# Side-chain replacements in a minibinder for acyl carrier protein

The target was acyl carrier protein from Alphaproteobacteria.

Target sequence: MNIEEKIRTLITQNVGGVDGNAIPSDAILLEAGLDSLDTATVLLEVQEEFDITLPEGQENDFDTIAKMTKFVSNLLK

Starting binder: MTREEIREIIDRIKEGKTVEEAIANAPEDIRPIVSEAFDEFEEALRSRGESADNIMAYLAGPGAIPFILRFLRLLRRQ

Predicted complex (target, then binder):
Amino acid sequence: MNIEEKIRTLITQNVGGVDGNAIPSDAILLEAGLDSLDTATVLLEVQEEFDITLPEGQENDFDTIAKMTKFVSNLLK
Amino acid sequence: MTREEIREIIDRIKEGKTVEEAIANAPEDIRPIVSEAFDEFEEALRSRGESADNIMAYLAGPGAIPFILRFLRLLRRQ
């Protein structure tokens, strides 16, 4: 399963009423149907799934699936 | 602790409640976790050179996500 597909699965599993596969990769999650608790939950799950830590103070830089995928890809190579 | 209880705390903070007001109905064991998350978030703002004086207004916008993430991390460490 590729990184983007895993991130979309984490959204579906952790956010009630939201299909992670229906969210465009460029859509800001807060505007796509996630509230701030949902978005923070997804960020936590991504960090735990891929065993990574987002830079402190930069959490708003990961507000789309595309940005999260790119960051994870760069760390895992 | 349930997702609904967590959501209530977050919603109260977004409404501009103080930390004490936001956790007034929360289980007693959650109160120090929220306080610690608030302290860590305040320090993170200062580290970036941002003023922490209006932290509640900052939390009402998109800045709430860093605070909530710190709170969730502390909950999982318990």
């Amino acid at each position: 399963m590729n990184i983007e597909e895993k991130i979309r699965t984490l959204i579906t599993q952790n956010v009630g009423g939201v299909d992670g596969n229906a969210i465009p990769s460029d859509a800001i999650l807060l505007e796509a149907g996630l509230d701030s608790l949902d978005t923070a939950t997804v960020l936590l799950e991504v960090q735990e799934e891929f065993d990574i830590t987002l830079p402190e103070g930069q959490e708003n830089d990961f507000d789309t699936i595309a940005k999260m995928t790119k960051f994870v890809s760069n760390l895992l190579k | 602790m349930t997702r609904e209880e967590i959501r209530e705390i977050i919603d109260r903070i977004k409404e501009g409640k103080t930390v004490e007001e936001a956790i007034a109905n929360a289980p007693e064991d959650i109160r120090p976790i929220v306080s610690e998350a608030f302290d860590e978030f305040e320090e993170a703002l200062r580290s970036r050179g941002e003023s922490a004086d209006n932290i509640m207004a900052y939390l009402a916008g998109p800045g709430a996500i860093p605070f909530i993430l710190r709170f969730l991390r502390l909950l999982r460490r318990q």

All structures and binding changes described here were computed predictions, not experimental observations.

1. Here is what G16→S did to the starting binder: it raised predicted affinity. Neither glycine nor serine at this loop position steadily touched the target, so the effect was presumably indirect. Elsewhere, binder R3 shifted from target L37 and D38 to N14, binder L69 gained contact with target L43, and binder K14 lost its hydrogen bond to target S36. S16 was carried forward.

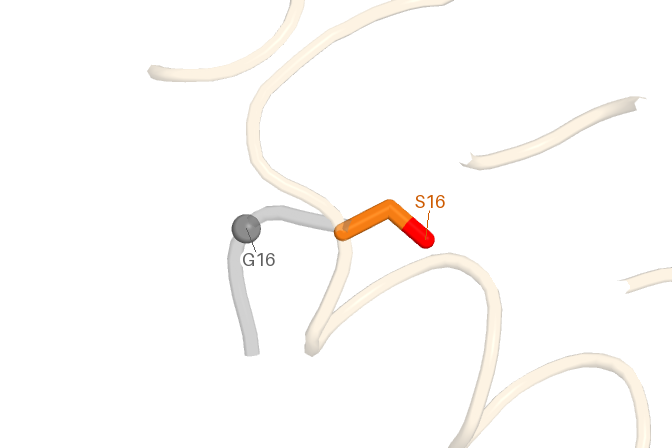
G16→S, with the old binder laid onto the new pose, the old side chain gray and the new one orange; target residues, otherwise blue, are too distant to appear. Throughout, dashed lines are the polar contacts of just the one model drawn; the discussion ignores those that don't recur across predictions.

2. The replacement P66→T, in helix 5, was neutral for predicted binding. Proline had rested against target E59 and N60, and threonine hydrogen-bonded to the same residues. Trading packing for polar bonds appeared to be an even exchange here, and P66 stayed.

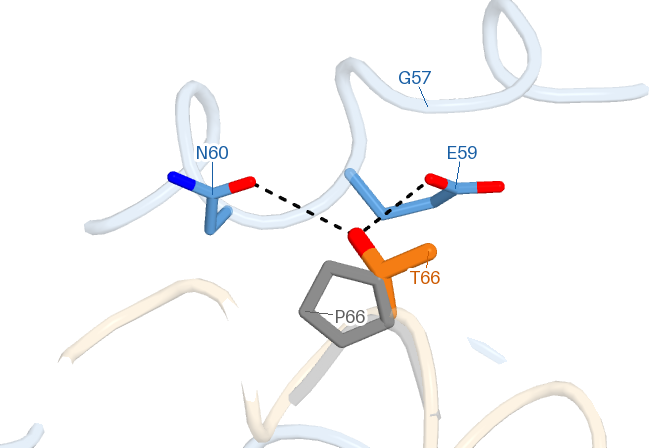
P66→T beside target G57, E59 and N60.

3. Once I68→H and R76→Y were made in helix 5, the binder was predicted to grip far more loosely than the best design so far. Isoleucine had covered target S36, L37 and A40; histidine added a hydrogen bond to S36 but lost A40. Tyrosine kept arginine's contact with target L44 but gave up its salt bridges to E45 and E48. Either loss could have mattered, and neither replacement was kept.

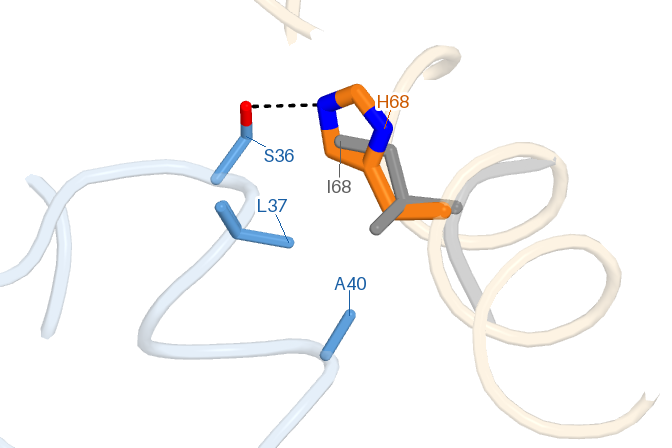
I68→H beside target S36, L37 and A40.

4. Introducing A44→M in helix 3 brought an improvement in predicted binding. Alanine had only grazed target E56, whereas methionine reached target G57. Binder R48 gained a hydrogen bond to that glycine's backbone, and binder P62 and L69 picked up target L30 and E59, respectively. The longer nonpolar side chain probably helped seat the binder against the target loop holding G57. M44 was carried forward.

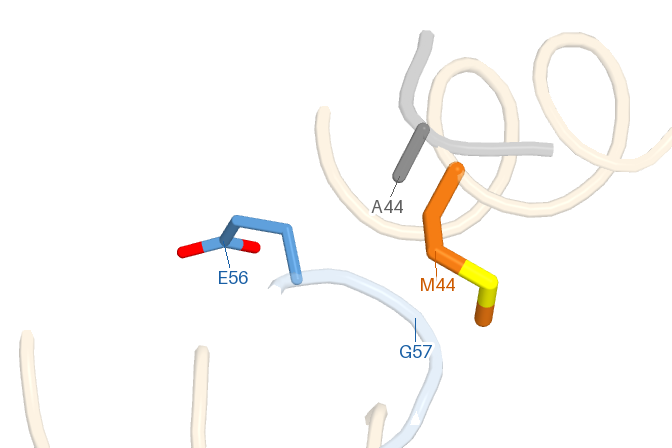
A44→M beside target E56 and G57.

5. I65→Y, in helix 5, left the binder much weaker in the prediction. Isoleucine had nestled among target L30, S36, T39 and A40. Tyrosine let go of L30 and A40, reaching instead to target L43 and hydrogen-bonding to the backbone of Q58 and E59. Binder P62 and P66 also lost hold of target N60. The ring seemed too bulky for this site despite its new bonds, and I65 stayed.

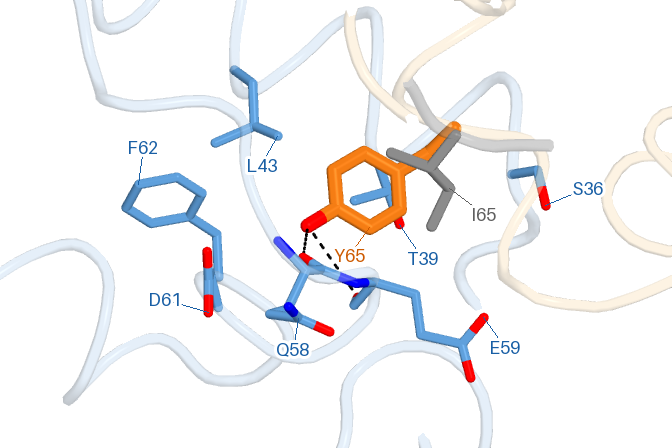
I65→Y among target S36, T39, L43, Q58 and E59.

6. What R76→P did was lower the computed affinity. Arginine had lain against target L44 and E48 and formed salt bridges with E45 and E48; proline made no lasting contact. Binder L72 also came away from target T41. Losing the charge pairing was a likely cause, although proline can also distort a helix. R76 was retained.

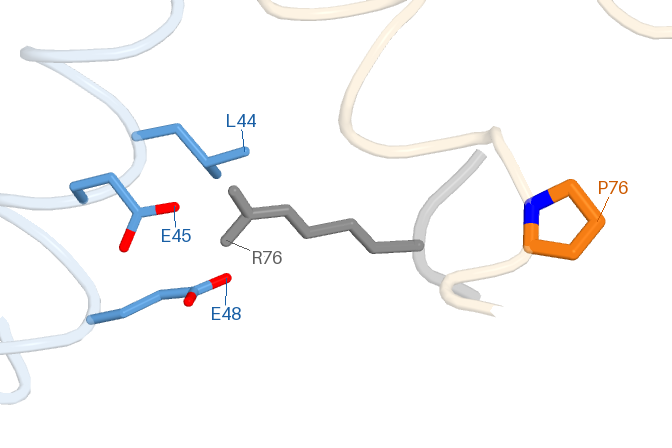
R76→P beside target L44, E45 and E48.

7. For M44→T, the predicted effect on binding was unfavorable. Threonine hydrogen-bonded to target E56 but did not keep methionine's contact with G57. Binder R48 stopped packing against that glycine too, and binder P62 and P66 lost target N60. A short polar side chain apparently supported this edge of the interface less well, so M44 stayed.

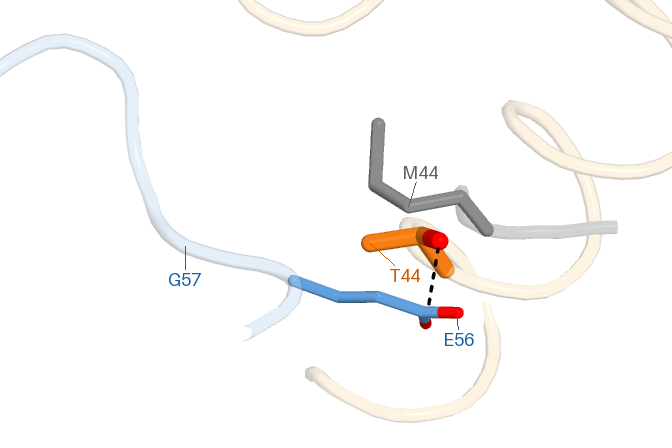
M44→T beside target E56 and G57.

8. With I65→T and R76→D in place, the binder was expected to hold the target far more loosely than the best design so far. The smaller threonine still touched target T39 and A40 but no longer L30 or S36. Aspartate removed arginine's salt bridges and set a negative charge near target E48. Poorer packing and charge repulsion may both have contributed, and the pair was discarded.

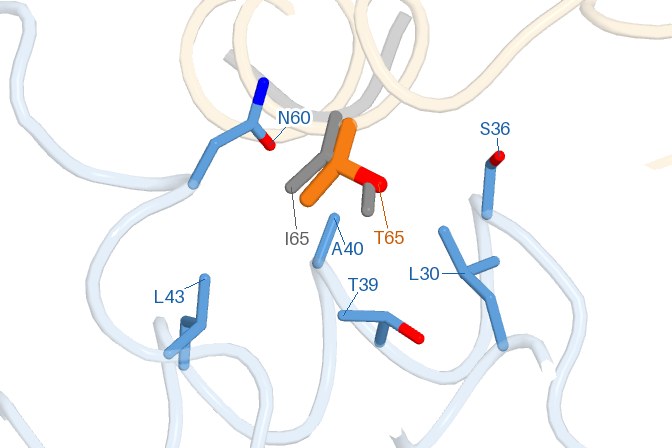
I65→T among target L30, S36, T39 and A40.

9. Introducing R73→F in helix 5 produced a large decline in modelled binding. Arginine had only brushed target L44, Q47 and E56, while phenylalanine settled against L44. Meanwhile, binder P62 lost target L30 and binder P66 lost target N60. These small contact changes did not readily explain so large a drop. R73 stayed.

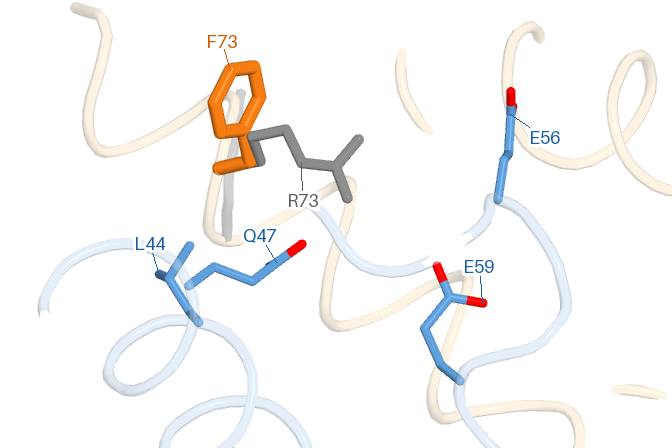
R73→F beside target L44, Q47, E56 and E59.

10. R3→K in helix 1 and A64→E in helix 5 together made a stronger predicted binder. Lysine kept arginine's hydrogen bond to the backbone of target N14, moved its packing from N14 to L37 and D38, and formed a salt bridge with D38. Alanine had scarcely reached target S36, whereas glutamate lay against it and hydrogen-bonded to it. This design alone could not apportion the credit, and both replacements were carried forward.

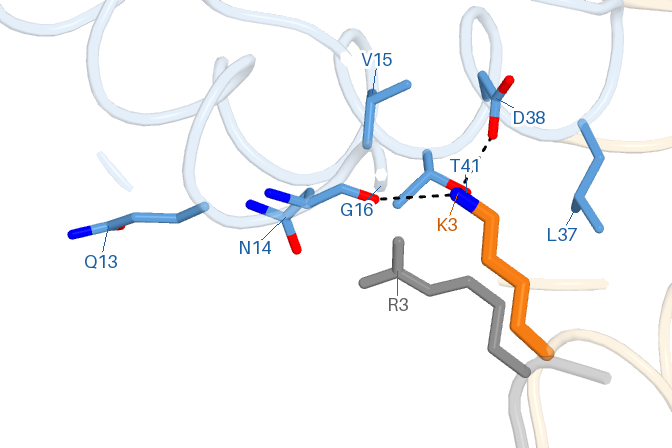
R3→K near target N14, L37, D38 and T41.

11. Here is what I10→E in helix 1 and R76→F did: they sharply lowered predicted affinity. No reliable pose emerged, so the new contacts were unknown. Previously, binder I10 had rested on target L37, and binder R76 had paired with target E45 and E48. Putting a charge beside a leucine and removing one from an acidic patch were both plausible costs. Neither replacement was kept.

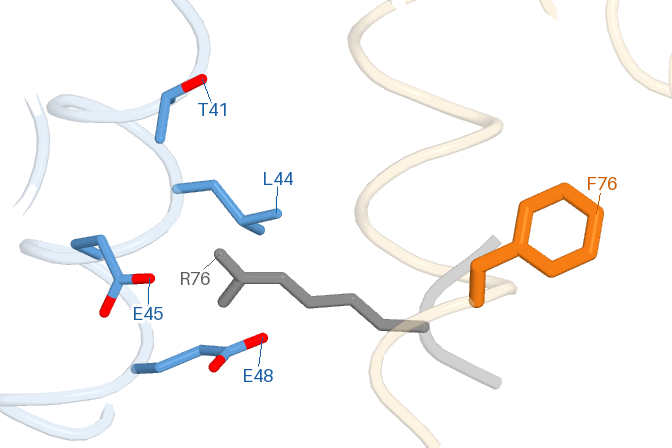
R76→F, with the variant laid onto the earlier design's pose, beside target T41, L44, E45 and E48.

12. The replacement R73→V was unfavorable for computed binding. In the best design so far, arginine leaned on target L44; valine only skimmed L44 and Q47. Binder R70 also lost its salt bridge to target E59, and binder P66 its contact with target N60. Valine's short reach may have played a part, and R73 remained.

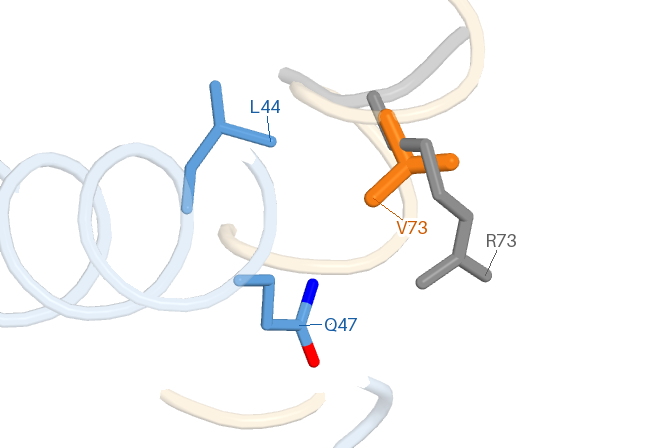
R73→V beside target L44 and Q47.

13. Once L69→K was made in helix 5, the modelled grip was looser than that of the best design so far. Leucine had touched target L43, L44 and E59. Lysine kept L43 and L44, adding a salt bridge to target E56 and hydrogen bonds to Q47 and the L54 backbone, while binder M44 lost target G57. The new bonds probably did not repay the cost of drawing a charge out of water and placing it beside leucines. L69 stayed.

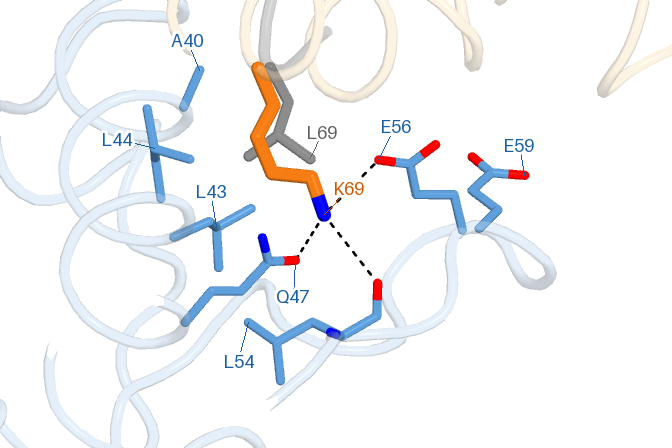
L69→K among target L43, L44, Q47, L54, E56 and E59.

14. Introducing M44→R gave a steep decline in predicted binding. Methionine had by now spanned target E56 and G57; arginine kept E56, lost G57 and formed a salt bridge with target E59. Binder L69 and R70 both lost their contacts with that glutamate, suggesting that the new arginine competed for a partner already in use. M44 was retained.

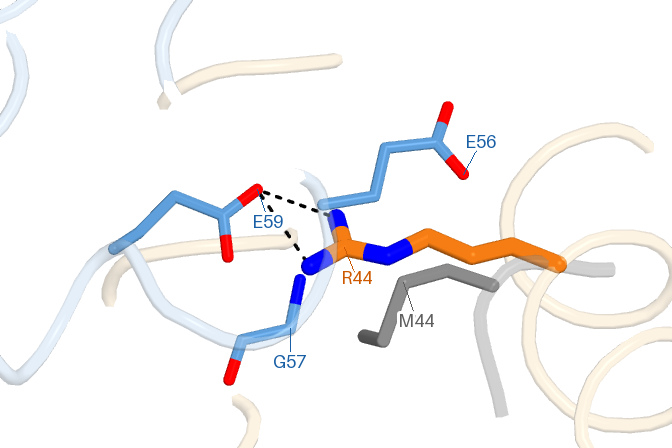
M44→R beside target E56, G57 and E59.

15. K3→S with R73→I left a binder predicted to be about as good as the best design so far. Serine gave up lysine's bonds to target N14 and D38 and merely grazed L37. Isoleucine, unlike arginine, made only glancing contact with target L44. The contacts did not explain why these losses were tolerated when valine at binder position 73 had been costly. The pair was not adopted.

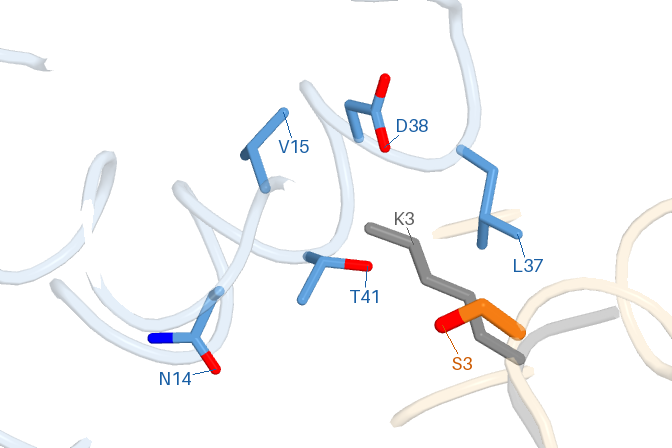
K3→S near target N14, L37, D38 and T41.

16. What the reversal K3→R did was keep predicted affinity about unchanged. Arginine lacked lysine's hydrogen bond to target N14 but preserved the contact with L37 and the salt bridge to D38. Because binder E64 was still present, this suggested that A64→E had supplied most of the gain in design 10. K3 stayed.

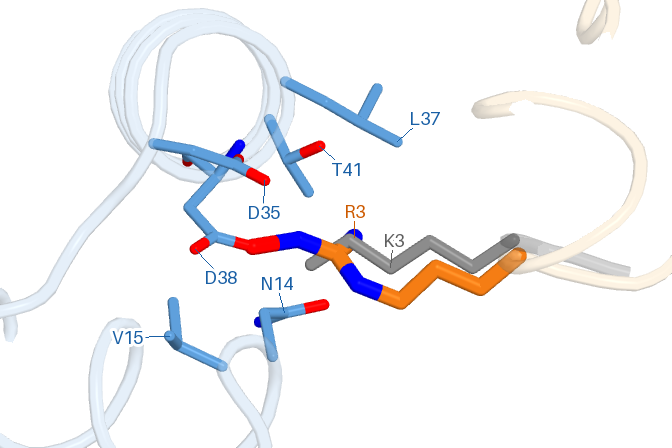
K3→R near target N14, D35, L37 and D38.

The best design overall was design 10, which carried R3→K, G16→S, A44→M and A64→E and was predicted to bind far better than the starting binder.

Final binder: MTKEEIREIIDRIKESKTVEEAIANAPEDIRPIVSEAFDEFEEMLRSRGESADNIMAYLAGPGEIPFILRFLRLLRRQ

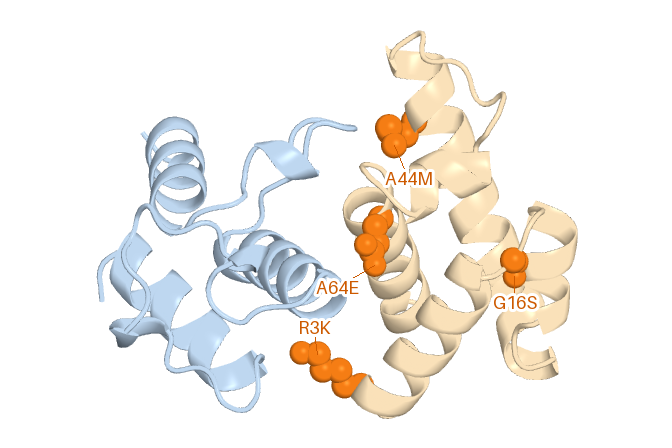
The final complex, with the target pale blue, the binder pale orange and the side chains that differ from the start as orange spheres.

For this target, the predictions favored a nonpolar face on binder helix 5, where I65, I68, L69 and L72 covered target L30, L37, A40, L43 and L44. Binder I6 and I10 joined them on target L37. Around this core, they favored positive side chains facing acids: binder R76 at target E45 and E48, accompanied by the untested binder R7 at target D35 and D38 and binder R70 at target E56 and E59.

At the binder's edges, they favored methionine at position 44 against target E56 and G57, probably glutamate at 64 against target S36, and serine at 16 away from the interface. Arginine was the safest choice at 73, while position 3 accepted lysine or arginine.

The predictions argued against a bulky ring at binder position 65 or 73, lysine at 69, and threonine or arginine at 44. Every design lacking R76 also fared worse, although only proline was tried there alone. New hydrogen bonds or salt bridges generally brought no predicted benefit when they displaced well-fitted nonpolar packing.